Exploring a nanobody interface with CyaY

The target is the iron-sulfur cluster assembly protein CyaY, from Pseudomonadota.

Target sequence: MDDSEFNALAEQALARIDAALEACDADLDFELAPGGVLEIEFADRSKIIVNRHSIAKEIWVAARAGGFHFRWDGASWRDTRDNAELMEKLSTLASQQAGEAIVLR

Starting nanobody, numbered sequentially rather than by an antibody scheme: EVQLVESGGGLVQPGGSLRLSCAASGFTLSESLISWVRQAPGKGLEWVATIYGEMDLRDYVDSVKGRFTISRDNAKKSLYLQMNSLRAEDTAVYYCAKDESDYHQDFYRGQGTLVTVSS

Co-folded model of the target and the binder:
Amino acid sequence: MDDSEFNALAEQALARIDAALEACDADLDFELAPGGVLEIEFADRSKIIVNRHSIAKEIWVAARAGGFHFRWDGASWRDTRDNAELMEKLSTLASQQAGEAIVLR
Amino acid sequence: EVQLVESGGGLVQPGGSLRLSCAASGFTLSESLISWVRQAPGKGLEWVATIYGEMDLRDYVDSVKGRFTISRDNAKKSLYLQMNSLRAEDTAVYYCAKDESDYHQDFYRGQGTLVTVSS
């Protein structure tokens, strides 16, 4: 995967996450900054940061539970360690930090 | 404007230790995602370790976990990589790298510092 292809796929993923957060009815503060850094802040001031890692060609998620890395497999973004899908894992991480069920589709 | 200068490389025996330094300027180190990456002879760049901004989250490639420690000193504007229990496969040019914070560039890095692990 070249840099141009990665950046396009990653931008789509970040846009999808941003839209899912906007549609979410939870008490979240979030911002997709220039350069493709998405920051989510929860009521307890904890954060989730979603960022591109261009050297690795991955999407990286930093959460209270730790750091998670996702790689494009040709159809979806998959956690490099447990193969979980990006939106499913992000929903789990956000639910943990919010203290309520959050589903990001 | 963004400048990264690596130092501390050298020749070391297997099982030995080195501490790499990265002097950073032109950006706020404490708010940045900063990584160590390395390039072995004839290979591409490999990610080694990352420190995530103000979250104080540190992440490592599996092959260096328990042996390498990434750290930073915000007052000195410096990033460090403590490398213990070095192996021959750790031989590489090491770079500190700042991921792109705007879409014009992929990442910034310095000139690198060579680490050679040889008996």

The structures and binding effects described here may be plausible, but all are computed, not measured.

Is the first candidate, with lysine in place of the binder's Glu54 and glycine in place of its Asp106, predicted to improve on the starting design?

Result: Yes, a predicted improvement, and both changes are carried forward. Asp106, in the binder's CDR3 loop, contacts target Ser54 but sits near the similarly charged target Asp3. Glycine gives up most of that contact and removes the charge. In CDR2, Glu54 has no steady partner, and its replacement lands near another positive residue, target Lys47. Relief of repulsion at position 106 is a plausible explanation, though neither change is tested alone.

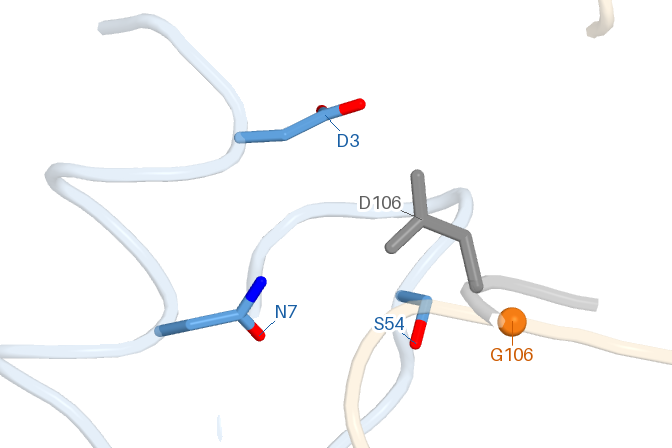
Glycine in place of binder Asp106, with the old side chain in gray, the new residue in orange and target Asp3, Asn7 and Ser54 in blue. Here and below, any dashes link polar atoms that lie close in one sampled model; the text counts only contacts that most of the models share.

Is binding enhanced by arginine in place of the binder's Asp59 together with histidine in place of its Gly106?

Result: No, predicted binding is greatly diminished, and the pair is dropped. In the best design so far, Asp59 in CDR2 hydrogen-bonds to target His69, while Gly106 only grazes target Ser54. This candidate cannot be placed reliably on the target, so its contacts cannot tell us which change does the harm.

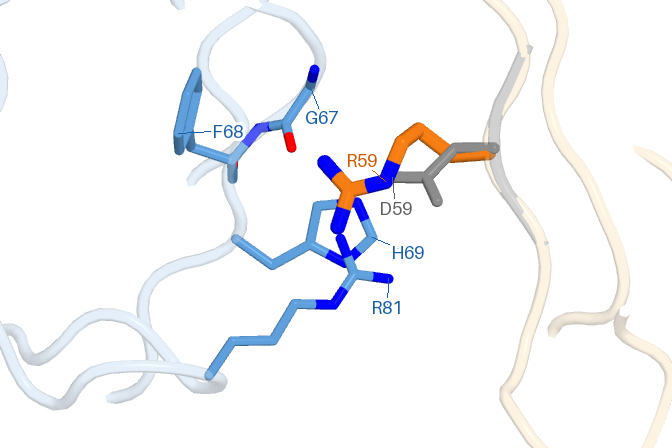
Arginine in place of binder Asp59, laid onto the earlier design's pose, with target Gly67, Phe68, His69 and Arg81.

Does aspartate in place of the binder's Ser101 cost any binding?

Result: No cost; predicted binding holds, and serine stays. Either residue at this CDR3 position makes a backbone-to-backbone hydrogen bond with target Gly35, which may be why the side chain matters little. Contacts gained elsewhere, including a salt bridge from binder Asp62 to target Arg81, bring no clear benefit.

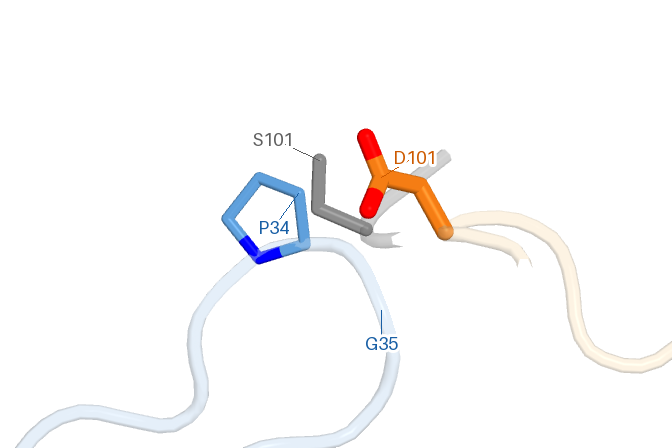
Aspartate in place of binder Ser101, with target Pro34 and Gly35.

What does tyrosine in place of the binder's Met55 do to binding?

Result: It weakens predicted binding, so methionine remains. Met55, in CDR2, rests against a nonpolar patch formed by target Ile49, Ala62 and Ala63. A broad, rigid ring may fit there less easily than a flexible chain, but the candidate's pose is too uncertain to confirm this.

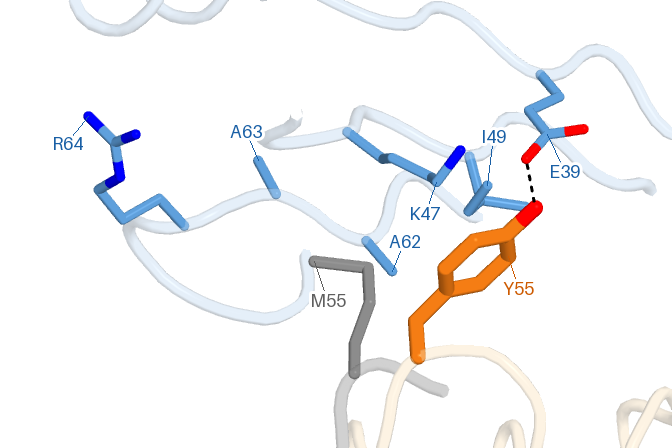
Tyrosine in place of binder Met55, with target residues including Lys47, Ile49, Ala62 and Ala63.

What happens to affinity with isoleucine in place of the binder's Met55?

Result: Predicted affinity holds steady, and the change is not kept. Isoleucine still meets target Ile49 and Ala62, while trading Ala63 for Lys47. Taken with the tyrosine result, this suggests that the patch accepts hydrophobic side chains of moderate size, branched or not.

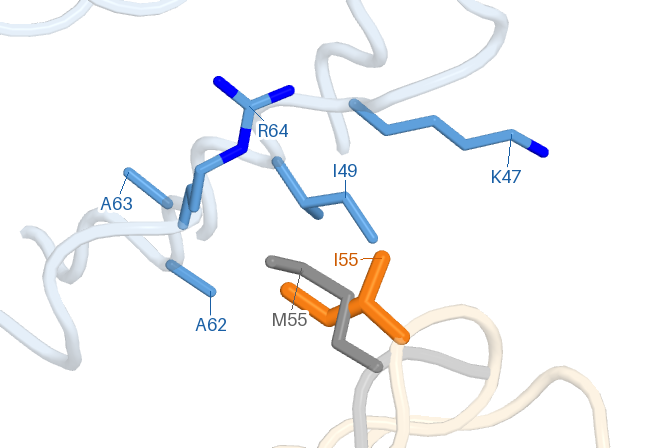
Isoleucine in place of binder Met55, with target Lys47, Ile49, Ala62, Ala63 and Arg64.

Is a candidate with leucine in place of the binder's Ser101 and glutamate in place of its His104 predicted to improve on the best design so far?

Result: No, the two are roughly equal in the prediction, and neither change is retained. Leucine exchanges the backbone hydrogen bond to target Gly35 for packing against target Gly35 and Arg52. His104, also in CDR3, only brushes target Asn7 and Arg52, and glutamate finds no lasting contact. Binder Gly106 gains a backbone hydrogen bond to target Ser54, but these small shifts seem to balance.

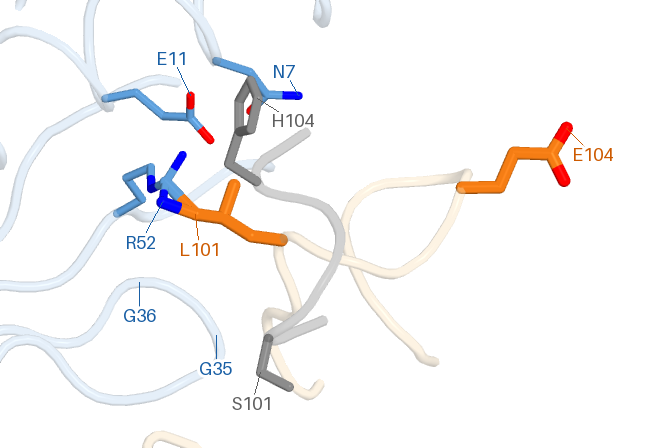
Leucine in place of binder Ser101 and glutamate in place of His104, with the old binder laid onto the new pose beside target Asn7, Gly35 and Arg52.

Is binding enhanced by aspartate in place of the binder's Gln105?

Result: No, computed binding is essentially unaltered, so glutamine stays. This CDR3 residue lies against Asn7 in a target helix, whereas the shorter aspartate just reaches target Asp3. New contacts elsewhere may compensate, including binder Lys54 with target Glu39 and binder Ser101 with target Arg52.

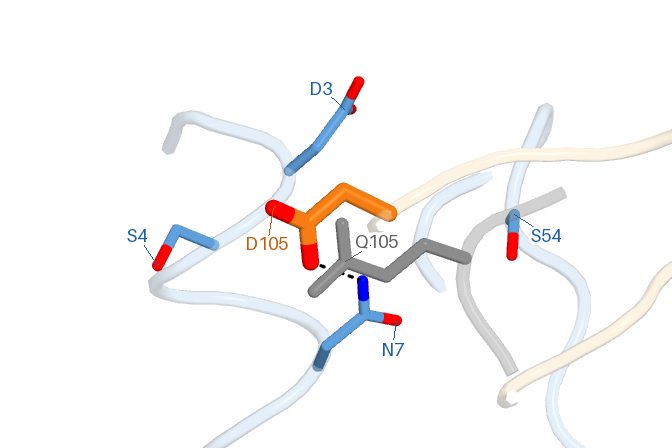
Aspartate in place of binder Gln105, with target Asp3, Ser4, Asn7 and Ser54.

Does aspartate in place of the binder's His104 cost any binding?

Result: No cost; binding is expected to hold, and the best design so far is unchanged. Histidine's faint contacts with target Asn7 and Arg52 disappear, and aspartate makes no steady ones. Glutamate behaves similarly in the earlier pair, so this position appears to contribute little.

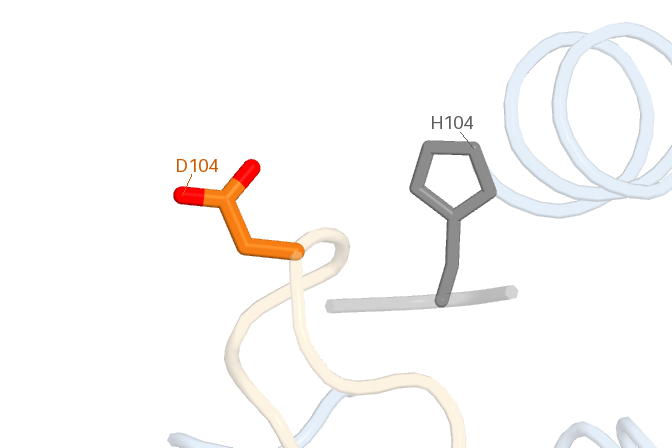
Aspartate in place of binder His104, with the old binder laid onto the new pose and no target residue near enough to draw.

What does isoleucine in place of the binder's Leu33 do to binding?

Result: It greatly strengthens predicted binding, and this becomes the best design so far. Leucine at this CDR1 position contacts target Asn51. Isoleucine keeps that contact and adds target Val37, another strand residue. The two side chains are the same size, but isoleucine branches closer to the backbone, a shape that may suit this surface better.

Other contacts shift too, and may share in the gain. Binder Tyr52 leaves target Trp60 and forms a hydrogen bond to target Asn51, while binder Asp62 gains a salt bridge with target Arg81.

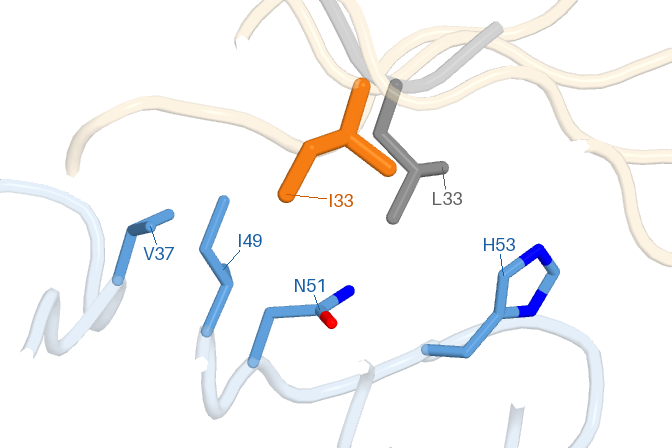
Isoleucine in place of binder Leu33, with target Val37, Ile49, Asn51 and His53.

What happens to affinity with phenylalanine in place of the binder's Tyr52?

Result: Predicted affinity falls, and tyrosine is kept. This CDR2 residue lies against target Ile49 and Ala62 and hydrogen-bonds to target Asn51. Phenylalanine, which lacks the hydroxyl, loses that bond and settles against target Trp60 and Ala62. The hydroxyl probably both supplies a polar contact and helps position the ring.

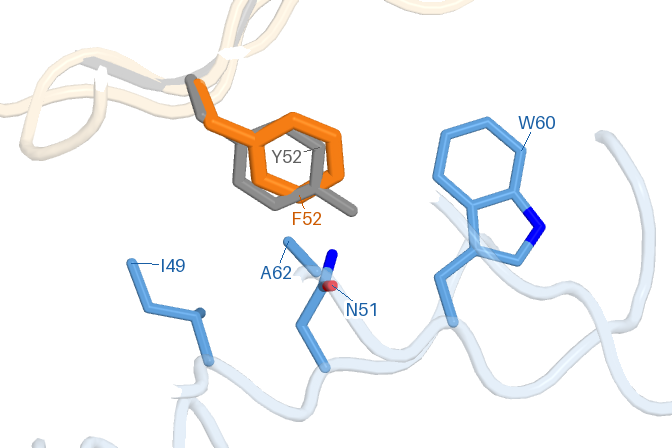
Phenylalanine in place of binder Tyr52, with target Ile49, Asn51, Trp60 and Ala62.

Is serine in place of the binder's Glu100 predicted to improve on the best design so far?

Result: Yes, a predicted improvement, and serine is carried forward. Glutamate might seem a natural partner for target Arg52, yet from this CDR3 position it only skims that residue and target Gly35. With serine, the backbones of binder residues 100 and 102 both hydrogen-bond to Arg52. Binder Ser101 also meets target Pro34, and binder Tyr52 adds packing against target Asn51. The smaller side chain may let the loop sit more snugly.

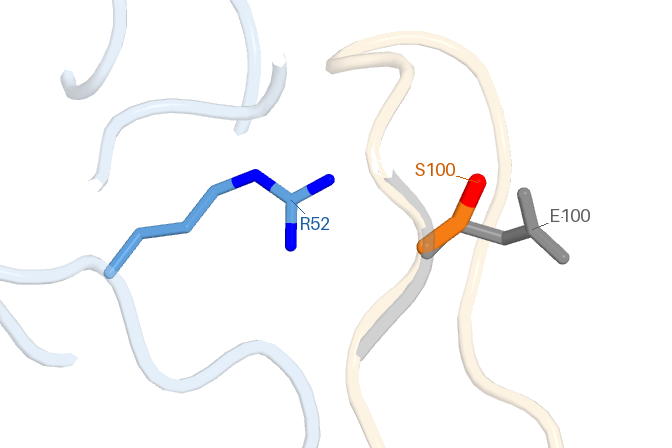
Serine in place of binder Glu100, with target Arg52.

Is binding enhanced by tyrosine in place of the binder's Thr50?

Result: No, modelled binding is sharply diminished, so threonine stays. Thr50, in CDR2, rests on target Trp60. Tyrosine keeps that contact and adds packing and a hydrogen bond with target His69. However, binder Asp59 exchanges its own bond to His69 for a salt bridge with target Arg81, binder Trp47 loses target His53, and binder Asp102 loses target Arg52. The large ring seems to win its contacts by disturbing the surrounding interface.

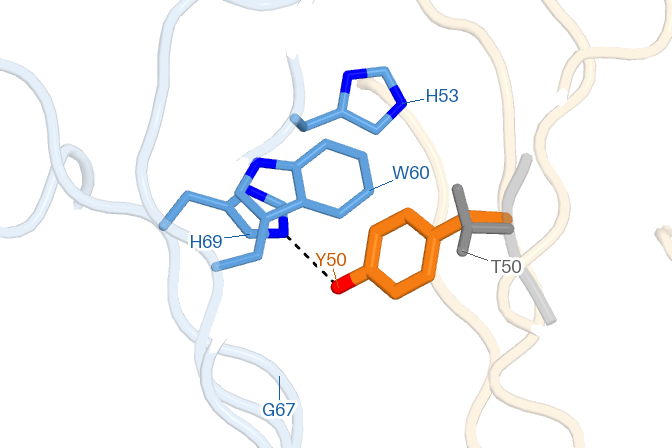
Tyrosine in place of binder Thr50, with target His53, Trp60, Gly67 and His69.

Do phenylalanine in place of the binder's Tyr103 and tyrosine in place of its Phe107 cost any binding?

Result: No cost; predicted binding holds, and neither CDR3 change is adopted. Phe103 preserves a backbone hydrogen bond to target Asn7 and packing with target Glu11, Gly35, Gly36 and Arg52, adding Ala10 and Leu14 on the target's helix. Either ring at position 107 rests on target Ile55. Elsewhere, some packing is gained, but binder Asp99 loses its salt bridge with target Arg52 and binder Ser101 leaves target Pro34.

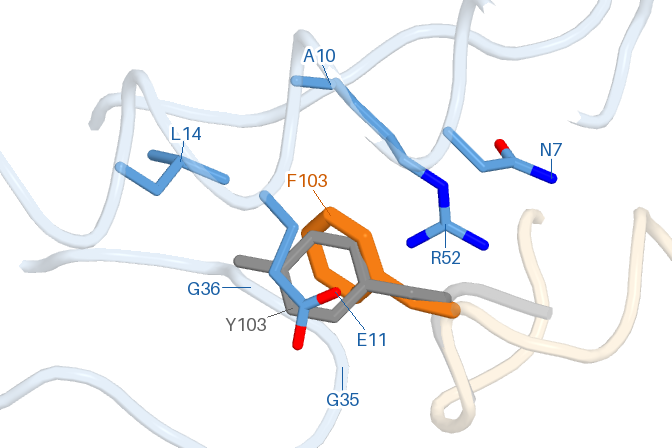
Phenylalanine in place of binder Tyr103, with target residues including Asn7, Ala10, Glu11, Leu14 and Arg52.

What does isoleucine in place of the binder's Tyr52 do to binding?

Result: It severely weakens predicted binding and is discarded. Tyrosine now lies against target Ile49, Asn51 and Ala62 while hydrogen-bonding to Asn51. Isoleucine loses Asn51 and scarcely reaches the other two. Since phenylalanine brings a milder setback, both the ring and its hydroxyl appear to matter.

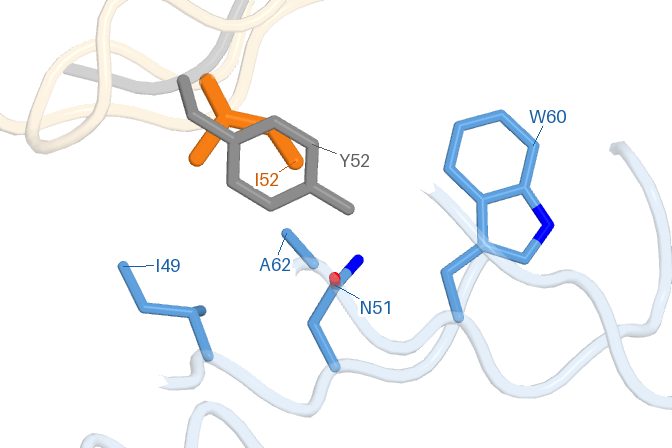
Isoleucine in place of binder Tyr52, with target Ile49, Asn51, Trp60 and Ala62.

What happens to affinity when phenylalanine in place of the binder's Tyr103 is the only change?

Result: Computed affinity holds steady, and tyrosine remains. Phenylalanine again adds target Ala10 and Leu14, while binder Asp99 and Ser101 again lose their respective links to target Arg52 and Pro34. That exchange therefore needs no change at position 107, and its gains and losses plausibly cancel.

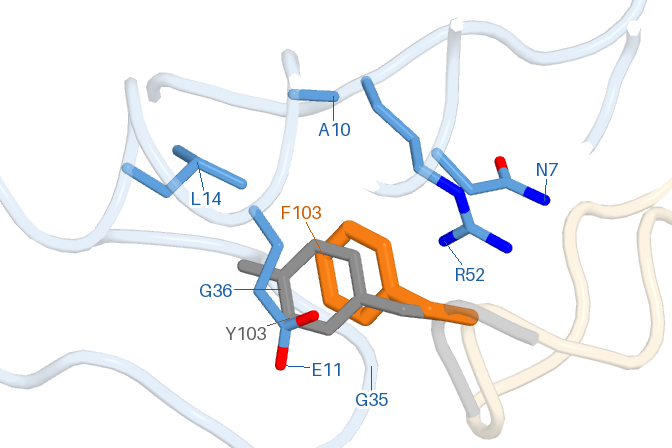
Phenylalanine in place of binder Tyr103, with target residues including Ala10, Leu14, Gly35, Gly36 and Arg52.

Is lysine in place of the binder's Asp59 predicted to improve on the best design so far?

Result: No, it is a large predicted step backward, and aspartate stays. Lysine loses the hydrogen bond to target His69 and brings a positive charge close to target Arg81. Binder Tyr52 and Leu57 also lose some packing. The lost bond and charge repulsion are likely causes, consistent with the earlier arginine candidate, although that one carries a second change.

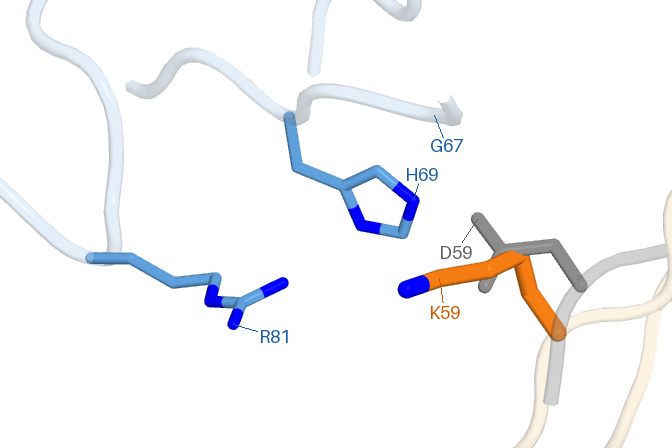
Lysine in place of binder Asp59, with target Gly67, His69 and Arg81.

The best design overall has isoleucine in place of Leu33, lysine in place of Glu54, serine in place of Glu100 and glycine in place of Asp106. It is predicted to bind far better than the start, and its interface is modelled with confidence.

Final sequence: EVQLVESGGGLVQPGGSLRLSCAASGFTLSESIISWVRQAPGKGLEWVATIYGKMDLRDYVDSVKGRFTISRDNAKKSLYLQMNSLRAEDTAVYYCAKDSSDYHQGFYRGQGTLVTVSS

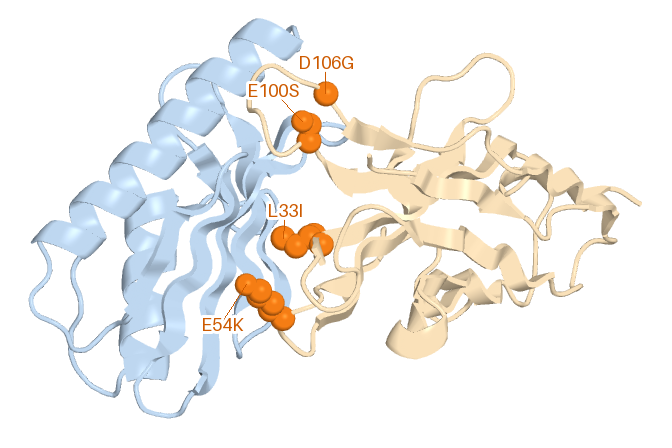
The whole final complex, with the target in pale blue, the binder in pale orange and the side chains that differ from the start as orange spheres.

Against CyaY's strands, the predictions favor a close fit of shape: isoleucine at binder position 33 for target Val37 and Asn51, tyrosine at 52 for packing and a hydrogen bond to Asn51, and methionine or isoleucine at 55 for target Ile49 and Ala62. They also favor a compact threonine at 50 beside target Trp60 and aspartate at 59 facing target His69. In the final model, binder Ser35 and Trp47 engage target His53, binder Val37 and Phe107 meet target Ile55, and binder Lys54 pairs with target Glu39.

In CDR3, the predictions favor a small serine at 100, with the loop's backbone bonding to target Arg52, and possibly an uncharged glycine at 106. Either tyrosine or phenylalanine serves at 103, while 101, 104 and 105 tolerate the changes tried. The choices to avoid, on these predictions, are a positive charge at 59, a bulky tyrosine at 50 or 55, and loss of the hydroxyl or ring at 52.